# Side-chain swaps in an antibody Fv against a RelE/ParE family toxin

The target was a RelE/ParE family toxin from a type II toxin-antitoxin system of the Rhizobium/Agrobacterium group. The site was a mostly helical surface with strand and loop residues along one edge, mixing hydrophobic and charged side chains.

Target sequence: MPYEVVRHPLVKSDLLNITIFIGEYAGYDLAEAKIEQIEKTLHSLTDFPHIGNRRDEIYKDLRIAISAEKAVICFTVNDETMSIFIVCISYAGADWQARVKERG

Starting Fv: VH: DVQLVESGGGLVQPGGSLRLSCTVSGIRLSLLDVTWVRQAPGKGLEYIGYIFGRLIKDYADSVKGRFTISKDTSKNTVYLQMNSLRAEDTAVYYCAREDPEKPLLDLWGQGTLVTVSS VL: DIQMTQSPSTLSASVGDRVTITCQSSQNELLSKFFSWYQQKPGKAPKLLIYWASNLDSGVPSRFSGSGSGTEFTLTISSLQPDDFATYYCAGRSFKNQDTFGQGTKLEIK

Folding the sequences together gives this model.
Amino acid sequence: MPYEVVRHPLVKSDLLNITIFIGEYAGYDLAEAKIEQIEKTLHSLTDFPHIGNRRDEIYKDLRIAISAEKAVICFTVNDETMSIFIVCISYAGADWQARVKERG
Amino acid sequence: DVQLVESGGGLVQPGGSLRLSCTVSGIRLSLLDVTWVRQAPGKGLEYIGYIFGRLIKDYADSVKGRFTISKDTSKNTVYLQMNSLRAEDTAVYYCAREDPEKPLLDLWGQGTLVTVSS
Amino acid sequence: DIQMTQSPSTLSASVGDRVTITCQSSQNELLSKFFSWYQQKPGKAPKLLIYWASNLDSGVPSRFSGSGSGTEFTLTISSLQPDDFATYYCAGRSFKNQDTFGQGTKLEIK
Repeated sequence: MPYEVVRHPLVKSDLLNITIFIGEYAGYDLAEAKIEQIEKTLHSLTDFPHIGNRRDEIYKDLRIAISAEKAVICFTVNDETMSIFIVCISYAGADWQARVKERG
Repeated sequence: DVQLVESGGGLVQPGGSLRLSCTVSGIRLSLLDVTWVRQAPGKGLEYIGYIFGRLIKDYADSVKGRFTISKDTSKNTVYLQMNSLRAEDTAVYYCAREDPEKPLLDLWGQGTLVTVSS
Repeated sequence: DIQMTQSPSTLSASVGDRVTITCQSSQNELLSKFFSWYQQKPGKAPKLLIYWASNLDSGVPSRFSGSGSGTEFTLTISSLQPDDFATYYCAGRSFKNQDTFGQGTKLEIK
């Protein structure tokens, strides 16, 4: 039963900044591999929208999932509309909680 | 400095196909976040689609199913494959990129003309 | 779908005039953080002028300004210069992650 994935407009910028961060530190071949892993996790949410850990105390209906070892994908699930809203994606300890509160 | 250069435009008959290239210089391959925008002669700008990474793609309804965006990081190039071309696809095609700090299209190529005519 | 409607479609003005171009969104789902203005001269690619509704892009003269939120946005040129005769486009991006452009406003010399 596929859910529709909708992304906050700044998620594209999150992915670009993750690419730059990994690429400058460890090379852009690795950055592309990590981005591909993150993209696959995002795609999997259409089939498995309720994975991850619930963090309702931070933001109502918030879930987080780990991808590419260090990426935190922050999203909410609306079962009435069968949709997933990707709020932000952070990497390697970037403060995703603050980002969720700013965008959420 | 970062530059985007479109190529591959030309004259093509209705129902035909054409592949445009957007070659990027001055930026690493993994930073290719390319949006295609077209402009029919004397008309306004029309969003076509974008690619980020290899898997994240989007298309405007007017071209969905006929156009495909792809990326070849070894050539620092993004492609727009246009199939089943129609007269209304006649336009200058631009590629543009989004700055990570300004999530708006801040750098544009000079465009390549596609003419779909008998 | 979000539609962006600019007014006027054509504007004639003289050097030194103050001009205002307005853009309306059909829906209130457009975040001002993704509202922009572009300038385009004949035969050239568009150039970003204003981002996040009111921020000038690097190198854009201070006579350009943008304002607005919600569904209504404006571009103002405080004292028109010869280099400013061009076509102007507003643009927005919604949570659908697609860029939508207004139909354009052609600013012509009077």

All structures and outcomes here came from computed models of the complex and assessments of their interfaces, and none was measured. Binder residues carry H: or L: for the heavy or light chain, and residues without a prefix belong to the target. Numbering is sequential along each chain and follows no antibody scheme. Each mutant was made from, and compared with, the best design up to that point, called the working design.

## The helical face and its edge

Mutant 1 had tryptophan in place of H:Leu31, tyrosine in place of H:Thr35 and glutamine in place of H:Pro100, and was computed to be unfavorable. H:Leu31 had rested against Thr19, Ile20 and Tyr28, H:Pro100 had covered Leu16, and H:Thr35 had only grazed Lys12. The mutant could not be placed reliably on the target, so its contacts were unknown. Extra bulk, or an amide against a hydrophobic surface, may have spoiled the fit.

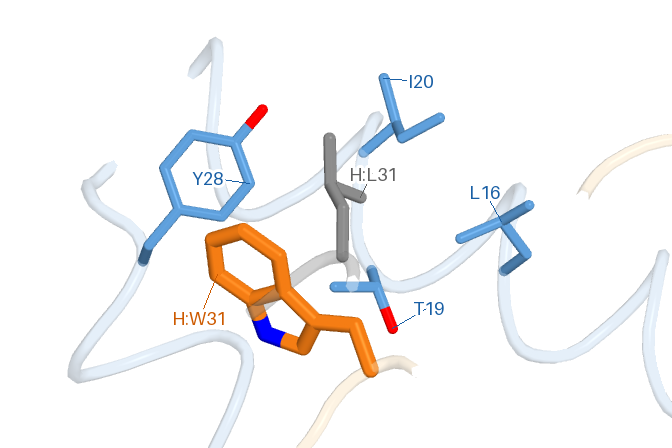
Tryptophan in place of H:Leu31 near Leu16, Thr19, Ile20 and Tyr28, with the old side chain gray, the new one orange and target residues blue. These views use one predicted model apiece and draw its polar contacts as dashes; the text counts only contacts that most of the models share.

Isoleucine in place of H:Ser30, threonine in place of L:Ser94 and glutamate in place of L:Phe95 made mutant 2, which was computed to be neutral. H:Ile30 lay against Glu32 as the serine had, while L:Thr94 lost a faint contact with Pro9. L:Glu95 gave up the ring's packing against Pro9 and Phe85 and only brushed Val6. Glu39 also lost a hydrogen bond from the H:Leu55 backbone and its packing with H:Ile56. The contacts did not explain why these losses cost so little, and the starting design was kept.

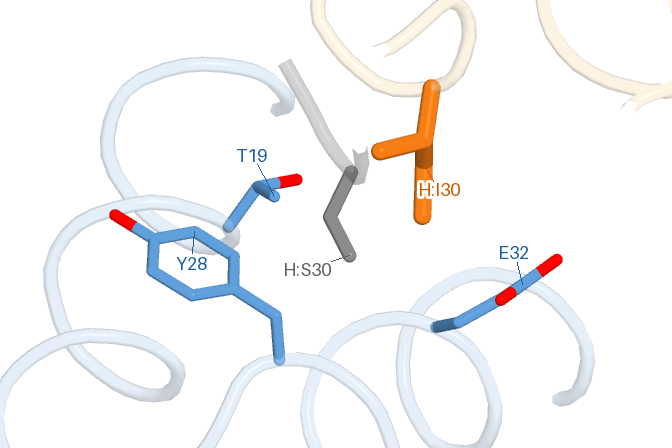
Isoleucine in place of H:Ser30, with Thr19, Tyr28 and Glu32.

Mutant 3 combined leucine in place of H:Gly53, lysine in place of H:Arg54 and phenylalanine in place of L:Leu31. It was computed to be favorable and became the working design. H:Leu53 reached Ile35, where glycine had no side chain to offer. L:Phe31 settled against His8, Pro9 and Phe85, whereas the leucine had made no lasting contact. H:Lys54 lost the arginine's salt bridges to Glu32 and Glu36, but H:Phe52 gained packing with Lys12 and H:Pro103 with Pro9. The added packing probably outweighed the lost charge pairs, though no single swap could be credited.

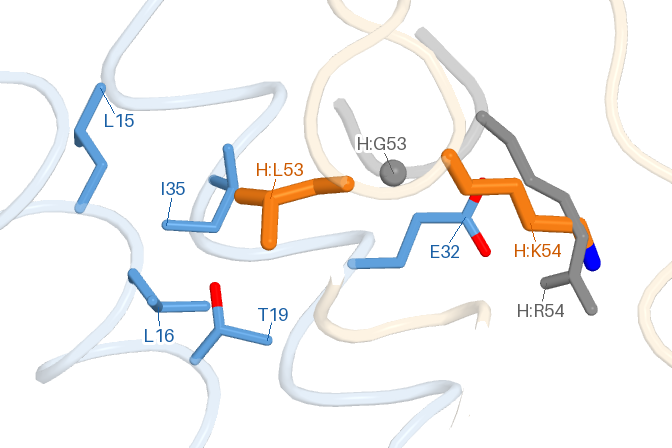
Lysine in place of H:Arg54 and leucine in place of H:Gly53 near Leu15, Thr19, Glu32 and Ile35, with the old binder overlaid on the new pose.

## Around Pro9 and the CDR3 loops

Isoleucine in place of L:Arg93, the only swap in mutant 4, was computed to be neutral and was not kept. The arginine had just reached Pro9, and isoleucine packed against it more fully. That extra nonpolar contact apparently added little.

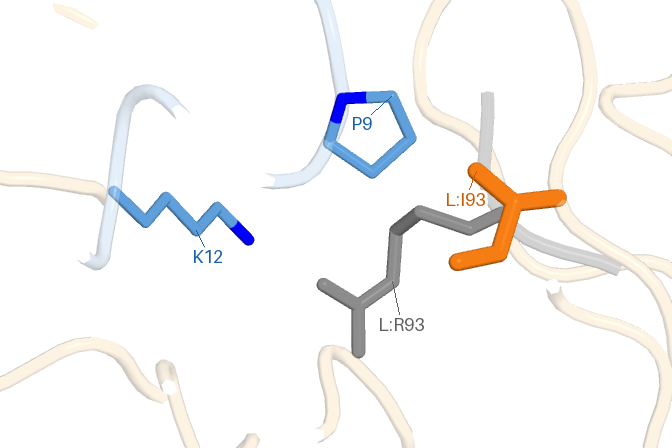
Isoleucine in place of L:Arg93, beside Pro9 and Lys12.

Mutant 5 carried tyrosine in place of H:Glu101 and valine in place of both L:Phe34 and L:Phe95. The computed effect was negligible, so the working design stayed. Where glutamate had skimmed Leu10 and Ser13, H:Tyr101 lay along Ser13, Leu16 and Asn17 and hydrogen-bonded to Asn17. L:Val34 kept Pro9 but lost His8 and Leu10, and position L:95 brushed Val6 with either residue. H:Pro100 also lost a backbone hydrogen bond to Ser13, and H:Pro103 came off Leu10. Gains and losses may have cancelled.

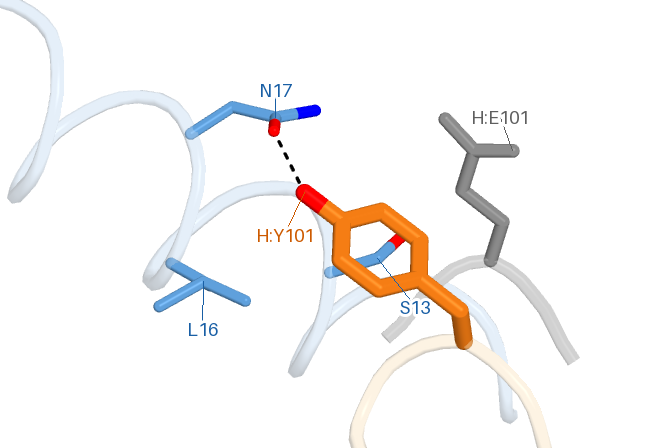
Tyrosine in place of H:Glu101, with Ser13, Leu16 and Asn17.

With leucine in place of H:Pro103, lysine in place of L:Phe95 and asparagine in place of L:Lys96, mutant 6 was computed to be unfavorable. H:Leu103 covered Pro9 and Leu10 as proline had. L:Lys95 only grazed Val6, as before, and L:Asn96 picked up marginal contacts with Glu4 and Val6. The clearer changes were indirect: H:Pro100 lost its backbone bond to Ser13, and L:Phe34 left His8. These did not reveal which swap was responsible.

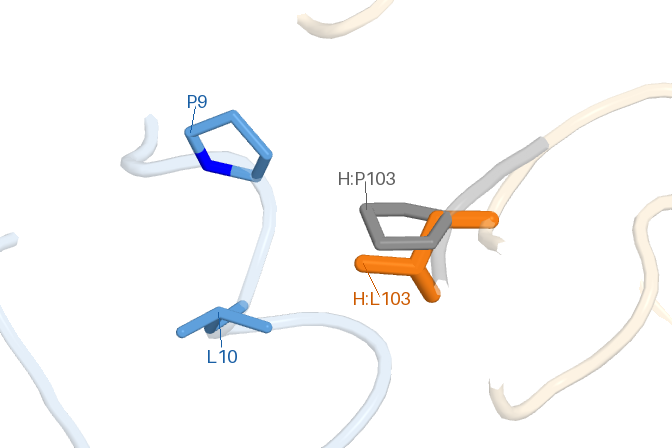
Leucine in place of H:Pro103, next to Pro9 and Leu10.

Mutant 7 put asparagine in place of H:Leu53, tyrosine in place of H:Lys54 and tryptophan in place of L:Asn97, a set computed to be unfavorable. L:Trp97 packed against Arg7, Val11 and Lys12, where asparagine had only skimmed Arg7 and Pro9, and L:Lys96 gained a salt bridge to Glu4. However, H:Asn53 barely reached Ile35, and H:Tyr54 lost the lysine's faint contact with Glu32. Either the weakened CDR-H2 packing mattered more, or the bulky tryptophan fitted less well than its contacts suggested.

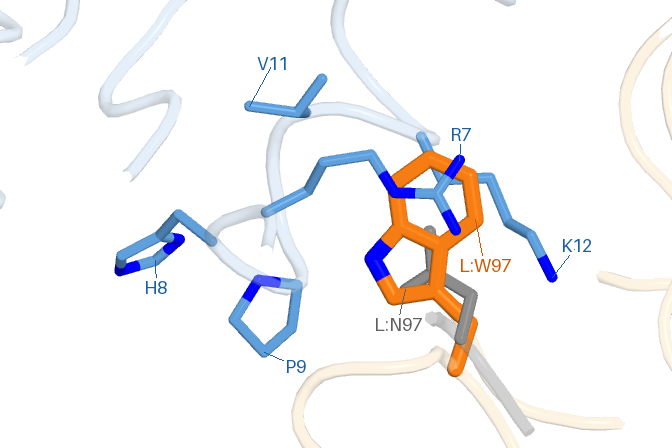
Tryptophan in place of L:Asn97, with Arg7, Pro9, Val11 and Lys12.

Lysine in place of H:Ile56, arginine in place of L:Phe34 and glutamine in place of L:Arg93 gave mutant 8, computed to be strongly unfavorable. No dependable binding arrangement emerged. H:Ile56 and L:Arg93 had made only glancing contacts, with Glu39 and Pro9 respectively, whereas L:Phe34 had covered His8, Pro9 and Leu10. A charge on that largely nonpolar patch was a plausible cause, although it was not tested alone.

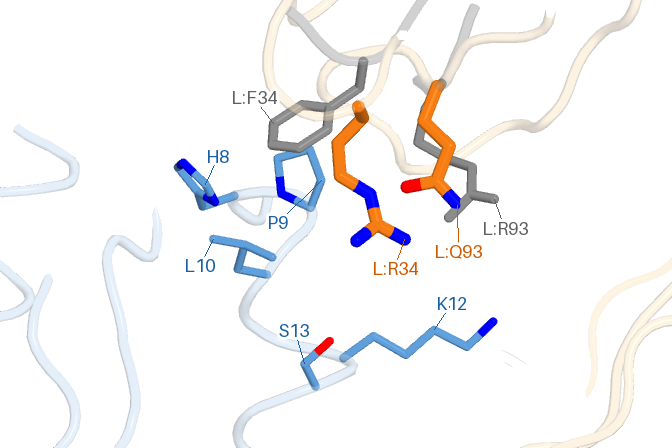
Arginine in place of L:Phe34 and glutamine in place of L:Arg93, near His8, Pro9, Leu10 and Lys12.

Mutant 9 had leucine in place of H:Pro103, histidine in place of L:Asp57 and threonine in place of L:Asp99. This set was computed to be favorable, and all three swaps entered the working design. H:Leu103 again covered Pro9 and Leu10, and neither light-chain position had a steady contact before or after. H:Leu55 gained packing with Glu36, while H:Asp33 lost packing with Lys12, H:Phe52 left Leu15, and H:Pro100 lost its bond to Ser13. The contacts did not account for the improvement. Since mutant 6 shared the leucine, the accompanying swaps evidently separated the two outcomes.

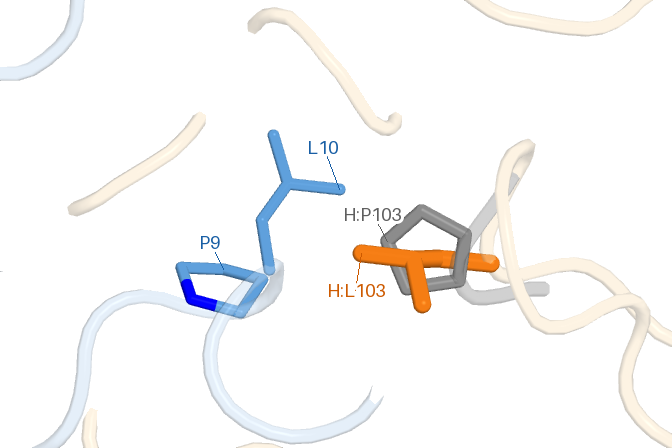
Leucine in place of H:Pro103, shown with Pro9 and Leu10.

## The CDR1 loops and CDR-H2

Proline in place of H:Asp33, phenylalanine in place of H:Leu55 and methionine in place of L:Phe31 were together computed to be unfavorable in mutant 10. H:Phe55 added Glu32 and Ile35 to the leucine's contact with Glu36. But H:Pro33 lost the salt bridge to Lys12, and L:Met31 let go of His8, Pro9 and Phe85. Nearby packing shifted too: H:Leu31 traded Leu16 for Tyr28, H:Phe52 traded Lys12 for Leu15, and H:Leu53 traded Thr19 for Glu32. The lost salt bridge and light-chain ring likely outweighed the gain.

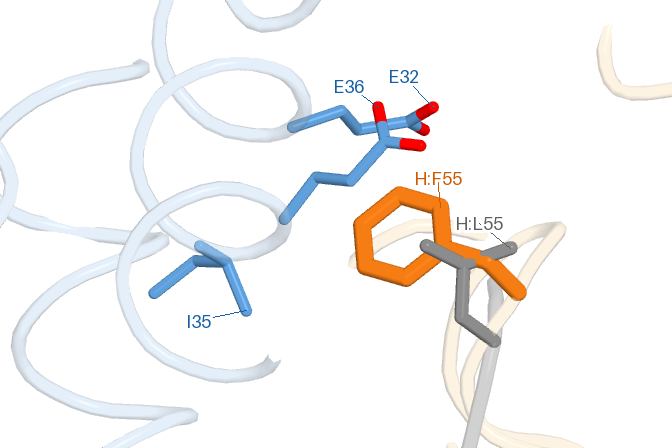
Phenylalanine in place of H:Leu55, with Glu32, Ile35 and Glu36.

Mutant 11 used phenylalanine in place of both H:Leu31 and H:Leu53, plus tyrosine in place of L:Leu30, and was computed to be unfavorable. In the working design, H:Leu53 now lay on Leu15 and Thr19, and phenylalanine kept both and added Ile35. H:Asp33 and H:Leu55 gained packing with Lys12 and Glu39, respectively. In contrast, H:Phe31 lost the leucine's hold on Leu16 and Ile20, and L:Tyr30 lost faint contacts with Val6 and Phe85. Uncovering Leu16 and Ile20 seemed the likeliest cost.

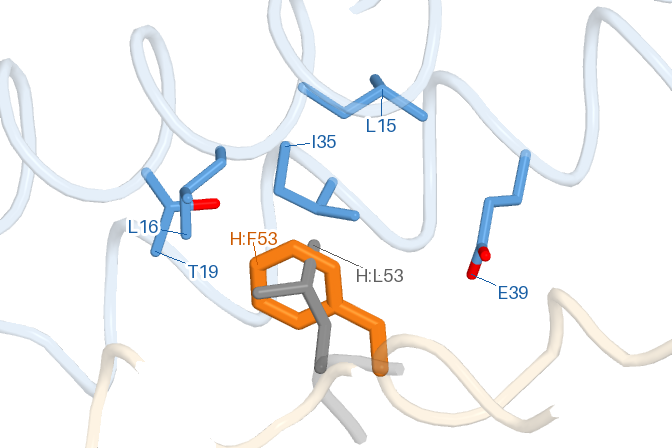
Phenylalanine in place of H:Leu53, near Leu15, Thr19 and Ile35.

In mutant 12, phenylalanine in place of H:Leu31 came with tyrosine in place of H:Leu55 and phenylalanine in place of L:Asn97. The result was computed to be strongly unfavorable. H:Phe31 kept Ile20 but exchanged Leu16 for Tyr28, and H:Tyr55 stayed on Glu36. L:Phe97 spread over Arg7, Pro9, Val11 and Lys12, but could not replace the asparagine's hydrogen bond to the Arg7 backbone. Packing also grew elsewhere, at Lys12, Leu15 and Phe85, suggesting that more contact was a poor substitute for that bond and a well-fitted leucine.

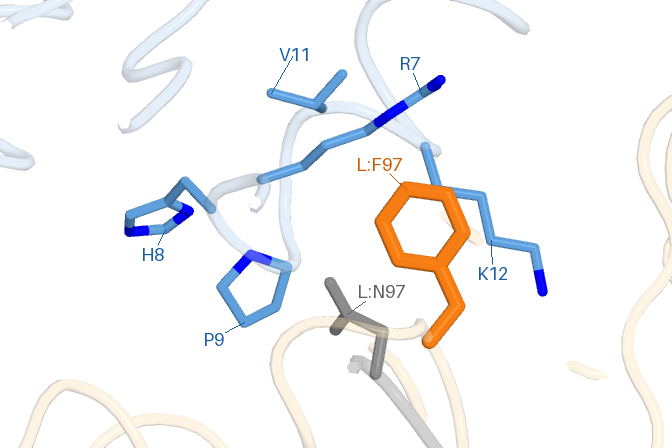
Phenylalanine in place of L:Asn97, with Arg7, Pro9, Val11 and Lys12.

Mutant 13 contained only isoleucine in place of L:Phe31 and was computed to be strongly unfavorable. The ring had packed against His8, Pro9 and Phe85, while isoleucine found no stable partner, and L:Phe34 lost His8 as well. New packing between H:Leu55 and Glu39 and a salt bridge from L:Lys96 to Glu4 did not compensate. Leucine, methionine and isoleucine had all failed to engage here, so this cluster of target rings appeared to need the reach and flat face of an aromatic side chain.

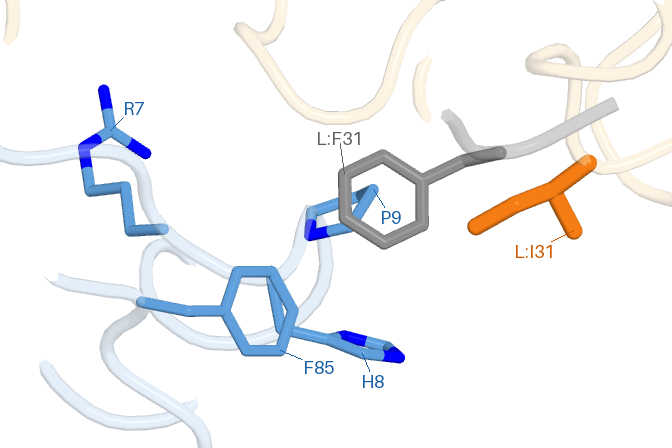
Isoleucine in place of L:Phe31, beside Arg7, His8, Pro9 and Phe85.

Tyrosine in place of H:Lys54, alone in mutant 14, was computed to be neutral and was not carried forward. The ring lay against Glu32, which lysine had only grazed, and H:Leu53 gained Leu16. This tolerance hinted that the other swaps had caused mutant 7's decline, although the background had since changed.

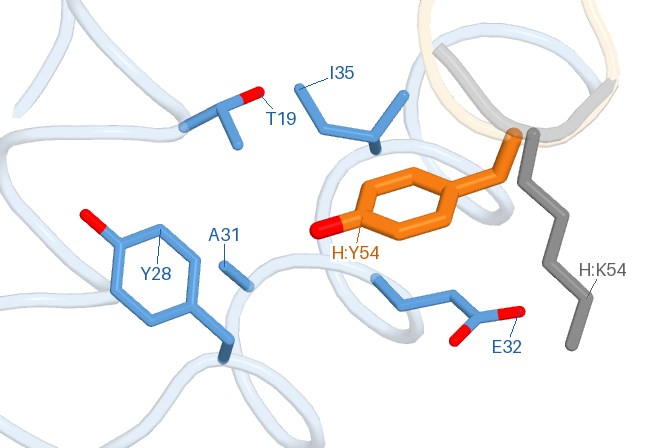
Tyrosine in place of H:Lys54, with Tyr28, Glu32 and Ile35.

Mutant 15, with asparagine in place of H:Phe52, was computed to be strongly unfavorable. Phenylalanine had pressed against Lys12 and Leu16, whereas the small amide only skimmed Leu15, Leu16 and Thr19. H:Leu31 also lost Leu16, and L:Asn97 lost its bond to Arg7, despite new packing by H:Ser30, H:Leu53 and H:Ile56. The ring probably both buried nonpolar surface and helped seat the two chains.

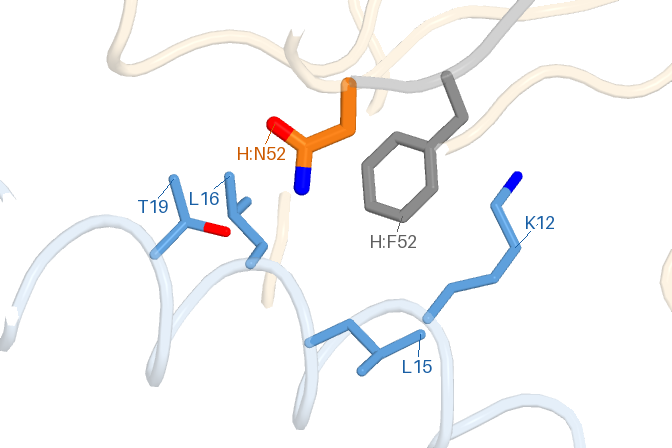
Asparagine in place of H:Phe52, near Lys12, Leu15, Leu16 and Thr19.

## Around Lys12

Mutant 16, with leucine in place of H:Glu98, was computed to be favorable and became the working design. A salt bridge to Lys12 gave way to packing against the same residue. H:Pro100 also closed onto Lys12, while H:Leu103 lost Leu10. Lysine has a long hydrocarbon stem, and H:Asp33 already paired with its charged tip. Covering the stem may therefore have been worth more than a second acid, which is costly to strip of water.

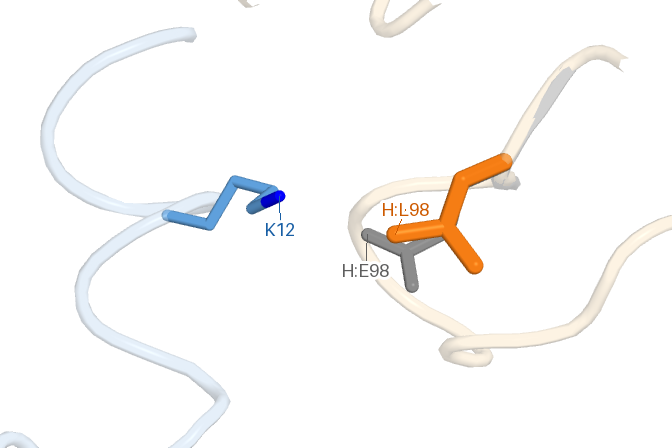
Leucine in place of H:Glu98, next to Lys12.

Aspartate in place of H:Ile56 was computed to be unfavorable in mutant 17. Isoleucine had packed against Glu39, while aspartate formed salt bridges with Arg7 and Lys12 and a backbone hydrogen bond to Glu39. Neighboring CDR-H2 residues gained contacts with Ile35, Glu36 and Glu39, but L:Asn97 lost its bond to the Arg7 backbone. That loss, or the cost of burying an acid near Glu39, may have outweighed the new charge pairs.

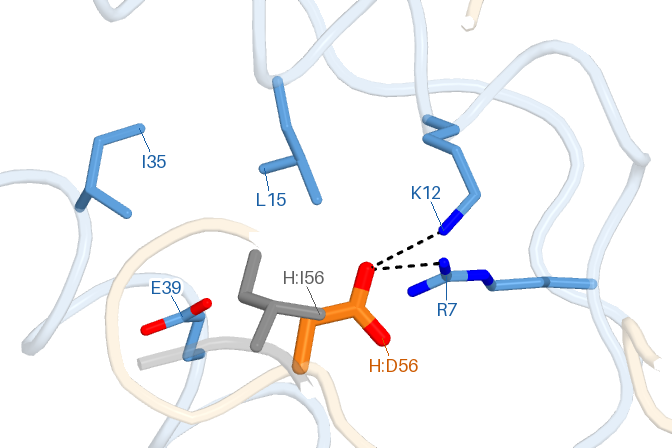
Aspartate in place of H:Ile56, with Arg7, Lys12 and Glu39.

## The interface as a whole

The best design was mutant 16, whose modelled interface was confident and computed to be far more favorable than the starting one. It carried H:Leu53, H:Lys54 and L:Phe31 from mutant 3, H:Leu103, L:His57 and L:Thr99 from mutant 9, and its own H:Leu98.

Final Fv: VH: DVQLVESGGGLVQPGGSLRLSCTVSGIRLSLLDVTWVRQAPGKGLEYIGYIFLKLIKDYADSVKGRFTISKDTSKNTVYLQMNSLRAEDTAVYYCARLDPEKLLLDLWGQGTLVTVSS VL: DIQMTQSPSTLSASVGDRVTITCQSSQNELFSKFFSWYQQKPGKAPKLLIYWASNLHSGVPSRFSGSGSGTEFTLTISSLQPDDFATYYCAGRSFKNQTTFGQGTKLEIK

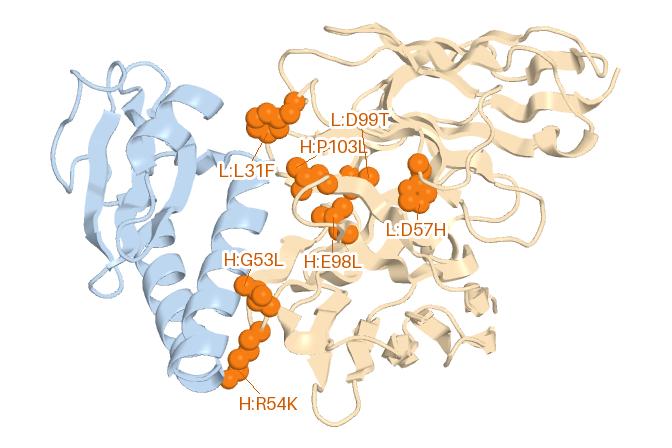
The final complex, with the target pale blue, the binder pale orange and side chains that differ from the start as orange spheres.

The predictions most clearly favored two aromatic anchors, each supported by a single swap: L:Phe31 against Pro9 and Phe85, and H:Phe52 against Lys12 and Leu16. Around Lys12, they favored one acidic partner, H:Asp33, with packing from H:Tyr50, H:Leu98 and H:Pro100.

With less certainty, because the swaps came in groups, they favored leucines at H:31 and H:53 over the Leu15, Leu16, Thr19 and Ile20 surface, nonpolar side chains at L:34 and H:103 near Pro9, and asparagine at L:97 to bond with the Arg7 backbone. Positions H:54 and L:93 each tolerated the single swap tried there.

The predictions argued against removing either anchor ring or adding another acid near Lys12, and more tentatively against a charge at L:34 or large aromatics at H:31 and L:97. Extra contacts often failed to improve predicted binding when an existing packing contact or hydrogen bond was lost along the way.